A valine, set among arginines on a helical face, is the most distinctive residue of this site on a helix-turn-helix DNA binding domain protein. The binder is a 91-residue minibinder. All structures and outcomes here come from computation, and no affinity has been measured.

Target: MSDPTTIMGTVTPAELLAFEARHPKHTPAKTHAIRHQLRISEVRYYTLLHRAAQSAEGIEADPVTARMVRERMAKRARERSTRAAA

Starting binder: MAALSRAELERLLFEALKILRSYPPDELEDIAFALYEFMVANAASMSPAAQEFMEDVADELYERHFRGEDGDEDENEEIVYRAVRRYARAQ

Backbone model:
């Protein structure tokens, strides 16, 4: 694992879910870790995380974390739909 | 360090404001994702600096979302205007 591309911010679904499992709450420390350890922006992190949680690779790697992320996404979608109908 | 031309800045301003105005202003997470997805979908026709501009705007809105801020139209648009000024001066 000495590939410079990996060091320059390529992040796999397994890595994203493992990172989320270790940092479940959004804190200043998580923000710092995303930018300095993963080398990506927060918006990019969460976009990729949501895709990873829906992917076969991500679910196989970490089914518990993937389900938790999907449940959070579903809750947000329901809240938007309820607000728009009101 | 990539430069943004006046024409690029005007186009980015137009597209970013169009996206902002298509969402309720307090839906910062949805707005941030929409800006990011627009950049991804159009990356082949955007300079690296233009891509960075859009991602920077999206990232700031996402950060405000996580701080628990309620977005409003004027505050959200000011983020875009500040990015325009930054990329006009940096170049």
């Amino acid at each position: 694992m000495s590939d410079p591309t990996t060091i320059m911010g390529t992040v796999t679904p397994a890595e994203l879910l493992a990172f989320e499992a270790r940092h479940p709450k959004h804190t200043p420390a998580k923000t710092h870790a995303i930018r300095h350890q993963l080398r990506i922006s927060e918006v990019r992190y969460y976009t990729l995380l949501h895709r990873a949680a829906q992917s076969a690779e991500g679910i196989e790697a970490d089914p518990v974390t993937a389900r938790m992320v999907r449940e959070r996404m579903a809750k947000r979608a329901r809240e938007r739909s309820t607000r728009a109908a009101a | 360090m990539a430069a943004l031309s006046r024409a690029e800045l005007e186009r980015l301003l137009f597209e970013a404001l169009k996206i902002l105005r298509s969402y309720p202003p307090d839906e910062l997470e949805d707005i941030a994702f929409a800006l990011y997805e627009f950049m991804v979908a159009n990356a082949a026709s955007m300079s690296p600096a233009a891509q960075e501009f859009m991602e920077d705007v999206a990232d700031e809105l996402y950060e405000r979302h996580f701080r628990g801020e309620d977005g409003d139209e004027d505050e959200n648009e000011e983020i875009v205007y500040r990015a325009v000024r930054r990329y006009a001066r940096a170049q």

At the start, binder helices 2 and 3 flank the target's Val43 and Tyr46, while acidic binder side chains reach the surrounding arginines. Each step is compared with the working design, the best so far.

## Step 1: E55R

E55R is predicted to destabilize the complex. Binder Glu55, in helix 3, hydrogen-bonds to target Ser41, whereas the arginine variant has no reliable pose. A positive charge near target Arg44 is a plausible cause.

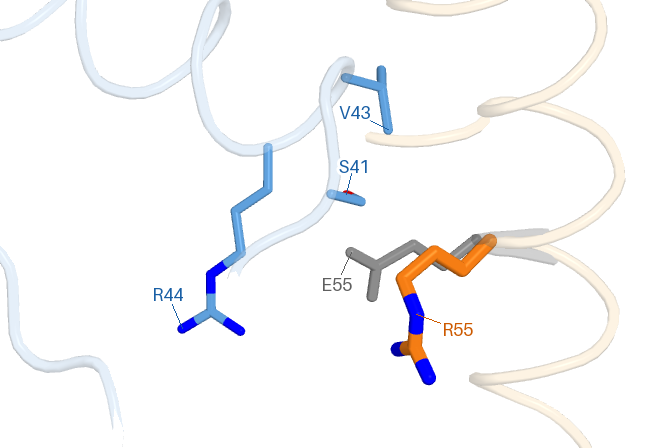
E55R, overlaid on the earlier pose near target Ser41, Val43 and Arg44, with the old side chain gray, the new orange and target residues blue. Each close-up shows one of several predicted models, with close polar atoms joined by dashes; the text follows the consensus of the predictions, so the two can differ.

## Step 2: V40E

The computed effect of V40E on binding is strongly favorable. Binder Val40, in helix 2, has no lasting target contact. Glutamate forms a salt bridge with target Arg51, probably because it supplies both reach and opposite charge. V40E enters the working design.

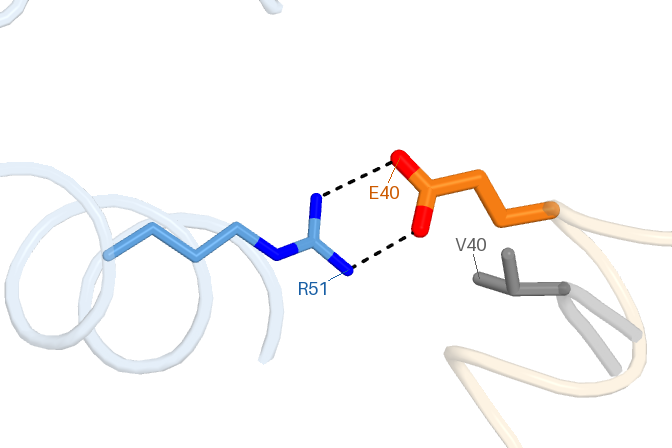
V40E beside target Arg51.

## Step 3: Y36W+E63K

With Y36W+E63K, predicted affinity decreases. In binder helix 2, tryptophan keeps Tyr36's contacts with target Val43, Arg44 and Thr47 and adds Leu48, but loses the hydrogen bond to Arg44. In helix 3, lysine turns a like-charge pairing with target Glu42 into a salt bridge. Neither substitution can be blamed separately.

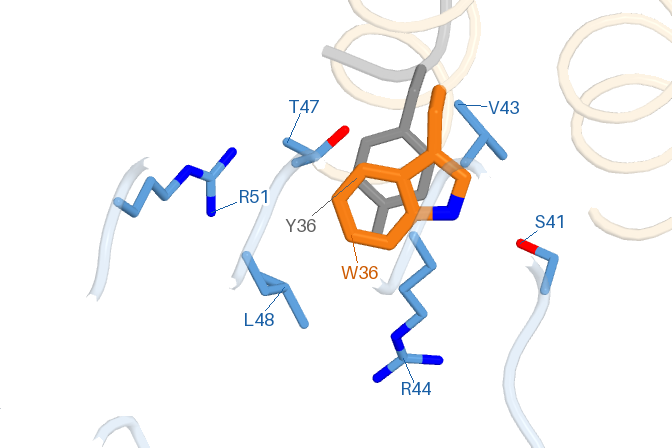
Y36W among target Val43, Arg44, Thr47 and Leu48.

## Step 4: D59L

For D59L, modelled binding gets much worse. Binder Asp59, in helix 3, forms a salt bridge with target Arg35 and hydrogen-bonds to the backbone of Glu42 and Val43. Leucine merely rests against the latter two, probably covering backbone groups it cannot satisfy.

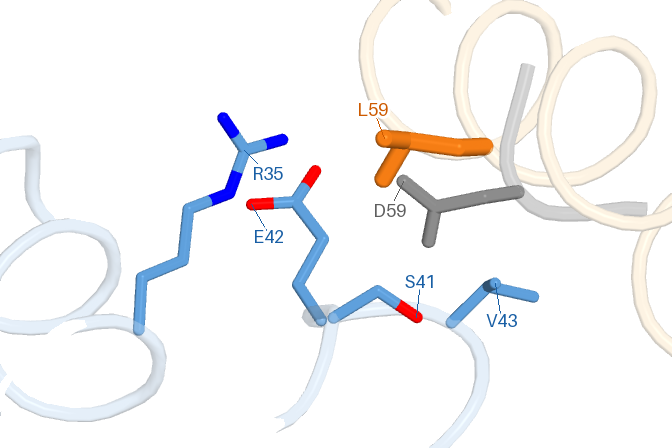
D59L beside target Arg35, Ser41, Glu42 and Val43.

## Step 5: E40N

The E40N variant is predicted to engage the target far less strongly than the working design. Binder Glu40's salt bridge to target Arg51 is gone, and no dependable pose emerges. Asparagine, shorter and neutral, seems unable to stand in.

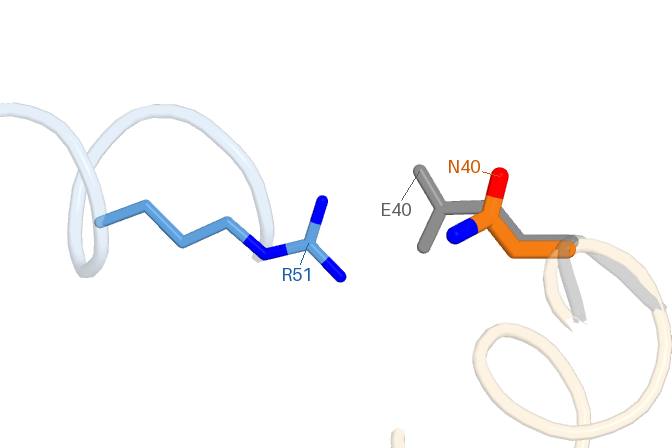
E40N, overlaid on the earlier pose near target Arg51.

## Step 6: F33I+E55F

For F33I+E55F, we'd expect much weaker binding. Binder Phe33, in helix 2, lies against target Tyr46, Thr47 and His50, while Glu55 now pairs with target Arg44 as well as Ser41. The variant cannot be placed with confidence, and either the lost ring or the lost carboxylate could be responsible.

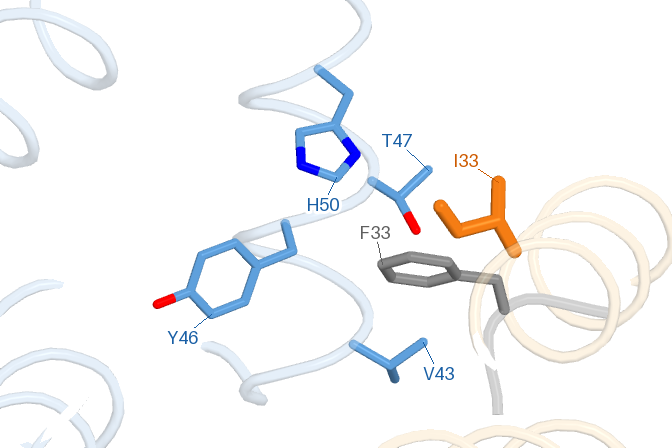
F33I near target Tyr46, Thr47 and His50.

## Step 7: E27R+A58Q

E27R+A58Q greatly destabilizes the modelled complex. Binder Glu27, in a loop, touches target Arg80 and pairs with Arg83, and Ala58 in helix 3 sits against target Val43. The variant's pose is uncertain. Repulsion at the first position and crowding at the second are both possible.

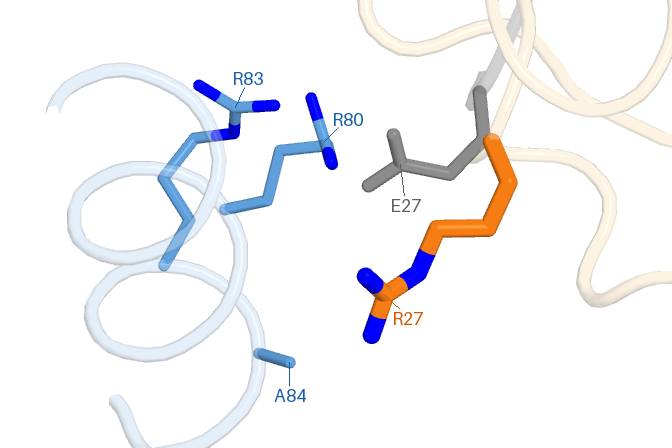
E27R near target Arg80 and Arg83.

## Step 8: F66L

The predicted effect of F66L is favorable. At this position in binder helix 3, phenylalanine and leucine both lie against target His26 and Tyr46, so the contacts do not explain the gain. F66L is carried forward.

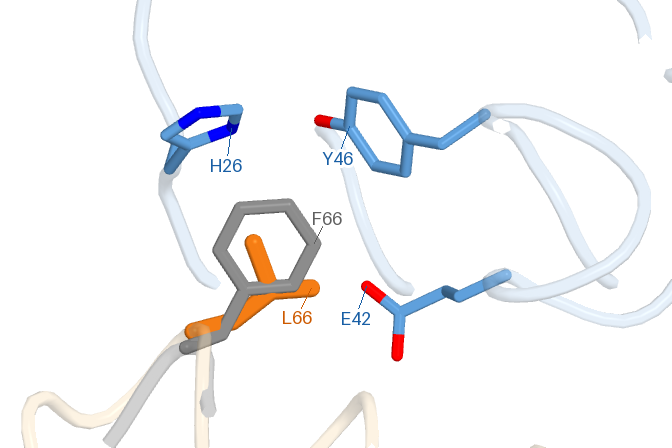
F66L beside target His26, Glu42 and Tyr46.

## Step 9: Y62W

With Y62W, computed affinity falls sharply. In binder helix 3, tryptophan touches target Glu42, Val43 and Tyr46, just as tyrosine does, but binder Leu66 loses contact with Tyr46. The larger ring may disrupt the fit of its neighbor.

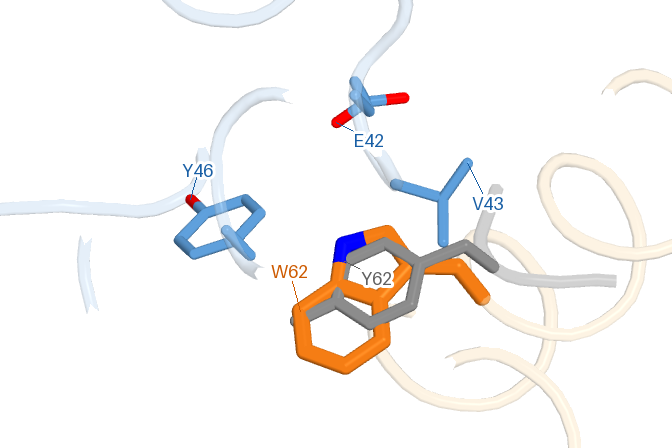
Y62W against target Glu42, Val43 and Tyr46.

## Step 10: E63Q

As for E63Q, predicted binding stays about where it is. Glutamine removes binder Glu63's negative charge beside target Glu42 and only grazes that residue and Arg35. Elsewhere, binder Asp26 pairs with target Arg83. The apparent repulsion seems to cost little, and Glu63 stays.

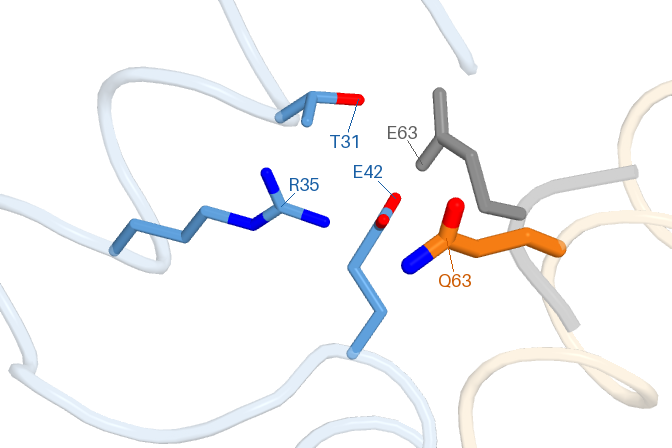
E63Q near target Thr31, Arg35 and Glu42.

## Step 11: D26E+H65F

The D26E+H65F variant is predicted to engage the target more strongly. Binder Asp26, in a loop, has no consistent contact, whereas the longer glutamate reaches target Arg83. In helix 3, His65 only brushes target Arg76, while phenylalanine settles against it, as aromatic rings often do with arginine. Binder Asp70 also gains a salt bridge to Arg83. Both substitutions are kept, with their separate contributions unknown.

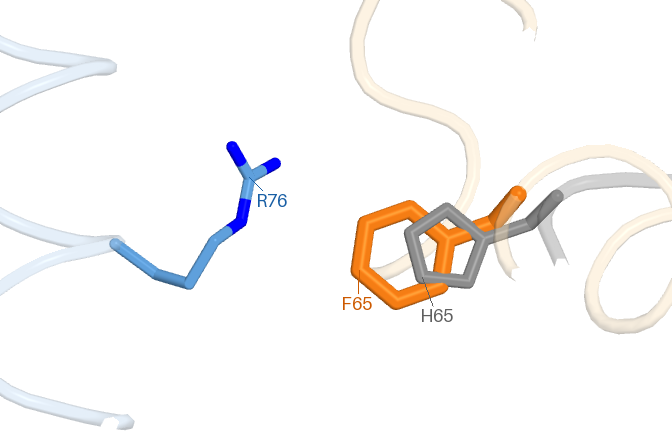
H65F beside target Arg76.

## Step 12: E55Q

For E55Q, we'd expect binding far weaker than the working design's. The binder's glutamine still touches target Ser41 but loses both the hydrogen bond to it and the salt bridge to Arg44. Since size hardly changes, the charge probably matters.

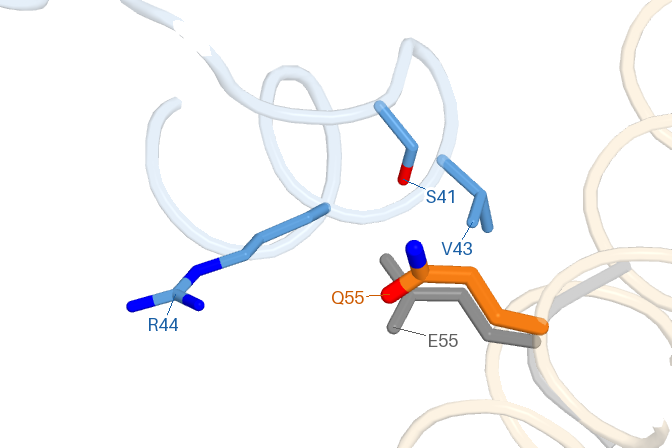
E55Q near target Ser41, Val43 and Arg44.

## Step 13: D59W

D59W is predicted to destabilize the complex severely. Tryptophan spreads over target His26, Glu42, Val43 and Tyr46 but gives up the aspartate's salt bridge and backbone hydrogen bonds. The pose shifts, and binder Ala58 and Tyr62 leave Val43, suggesting that the ring is too bulky.

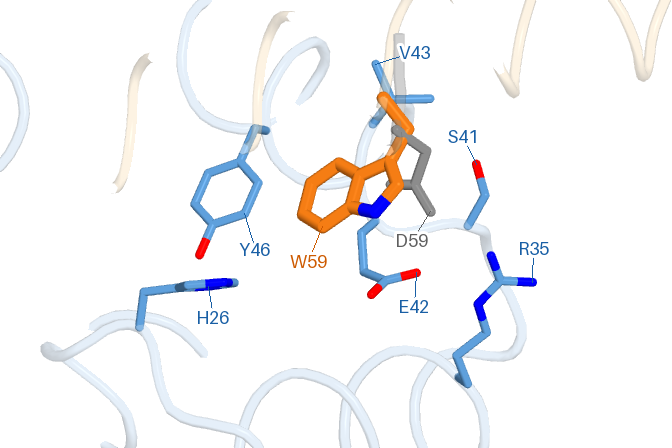
D59W among target His26, Arg35, Glu42, Val43 and Tyr46.

## Step 14: D59H+D70Y

The computed effect of D59H+D70Y is strongly unfavorable. Histidine only skims target Arg35 and Ser41 through Val43, where binder Asp59 is anchored. In a binder loop, tyrosine replaces Asp70's salt bridge to target Arg83 with simple contact. The loss fits the earlier results at position 59, though both substitutions may contribute.

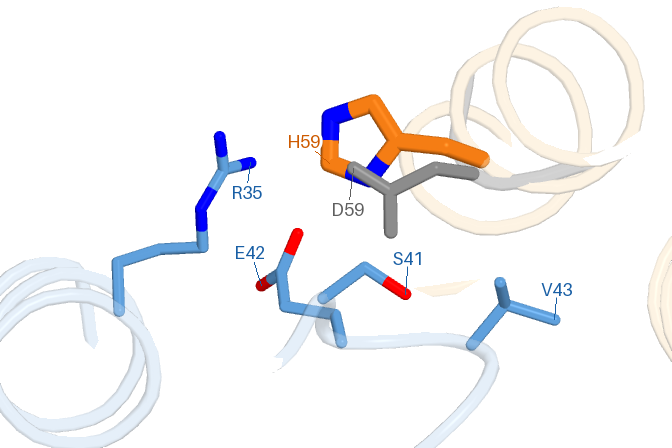
D59H near target Arg35, Ser41, Glu42 and Val43.

## Step 15: E55Y

With E55Y, predicted affinity drops steeply. Tyrosine hydrogen-bonds to target Ser41 and its backbone and touches Val43 and Arg44. However, the Arg44 salt bridge disappears and binder Tyr36 leaves Val43. Added contact apparently cannot replace the charge.

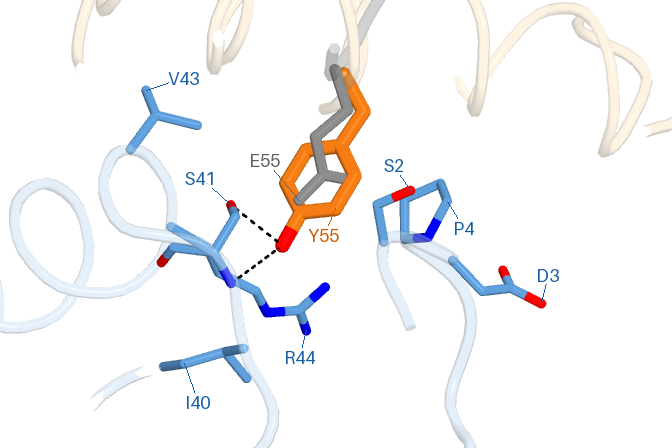
E55Y beside target Ser41, Val43 and Arg44.

## Step 16: F33M+Y36D

For F33M+Y36D, modelled binding gets worse. Methionine keeps target Tyr46 and His50 but loses Thr47, while aspartate pairs with target Arg44 and hydrogen-bonds to Thr47. Binder Glu37 loses its bridge to target Arg51, and Glu55 its hydrogen bond to Ser41. The new polar links seem not to repay these losses and the removal of two rings.

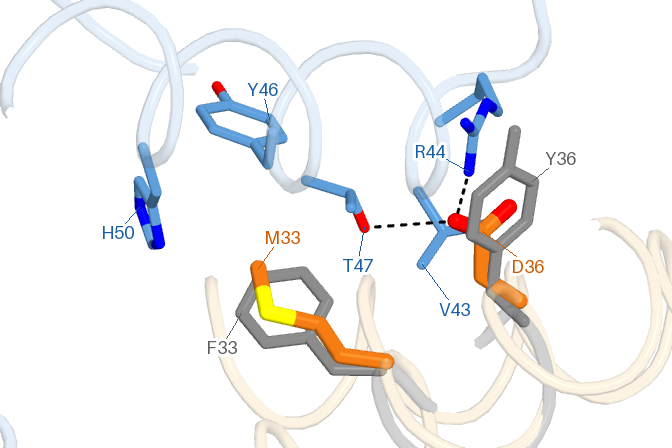
F33M+Y36D against target Val43, Arg44, Tyr46, Thr47 and His50.

## Step 17: E40Y+D59N

The E40Y+D59N variant is predicted to engage the target less strongly. Tyrosine leans on target Arg51 without a salt bridge. Asparagine loses the bridge to target Arg35 but keeps the backbone hydrogen bonds to Glu42 and Val43. That may be why the drop is milder than for other variants at binder position 59, though the pairing prevents a firm conclusion.

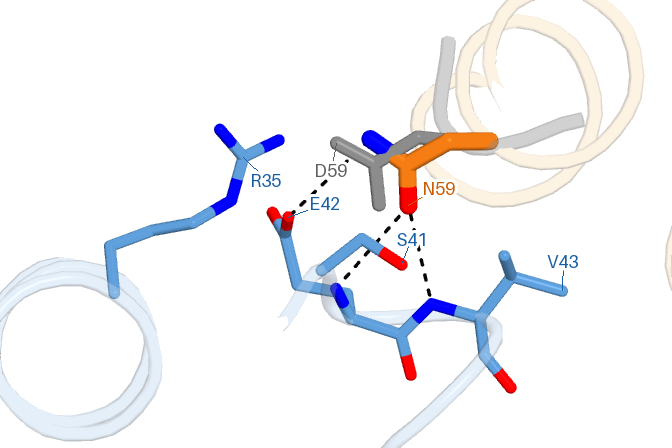
D59N beside target Arg35, Ser41, Glu42 and Val43.

## Step 18: Y36L

For Y36L, we'd expect weaker binding. Leucine still touches target Arg44 and Thr47, but loses Val43 and the hydrogen bond to Arg44. Binder Glu40 gains a bridge to Arg44 as Glu37 loses its bridge to target Arg51. Tyrosine's combination of ring and hydroxyl appears to suit this spot better.

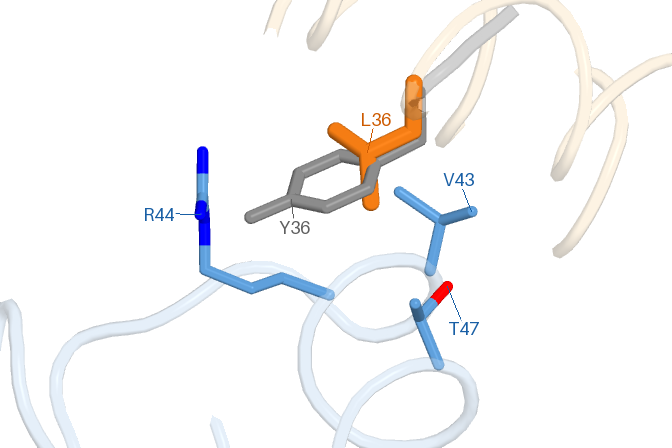
Y36L near target Val43, Arg44 and Thr47.

## What this target wants

The best design is D26E+V40E+H65F+F66L, with a confidently modelled interface and predicted binding far stronger than the starting binder's.

Final binder: MAALSRAELERLLFEALKILRSYPPEELEDIAFALYEFMEANAASMSPAAQEFMEDVADELYERFLRGEDGDEDENEEIVYRAVRRYARAQ

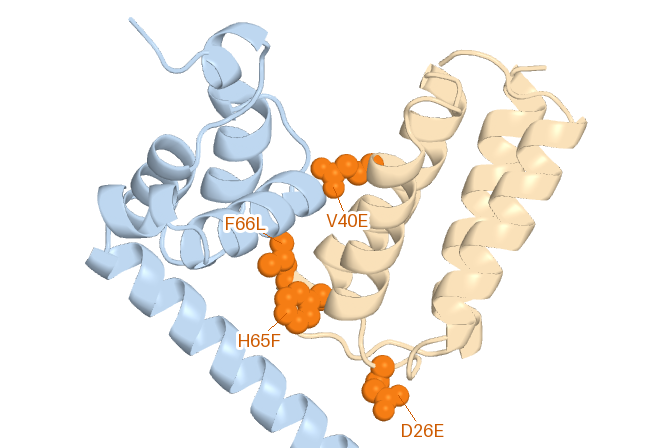
The final complex, with the target pale blue, the binder pale orange and side chains that differ from the start as orange spheres.

The predictions favor acidic side chains at three binder positions: Glu40 for target Arg51, Glu55 for Ser41 and Arg44, and Asp59 for Arg35 and the backbone of Glu42 and Val43. Binder Glu27, Glu29, Asp30, Glu37 and Asp70 supply further salt bridges, though none is tested alone.

Over the target's Val43 and Tyr46 patch, the predictions favor tyrosine at binder positions 36 and 62 and leucine at 66. Phe33 and Ala58 complete that surface, while Glu26 and Phe65 meet target Arg83 and Arg76. The evidence for these four comes only from paired substitutions. Binder position 63 tolerates glutamate or glutamine.

The models argue against neutralizing the three key acids, reversing the charge at 55, or adding bulk at 59 or 62, even when the new side chain touches more of the target.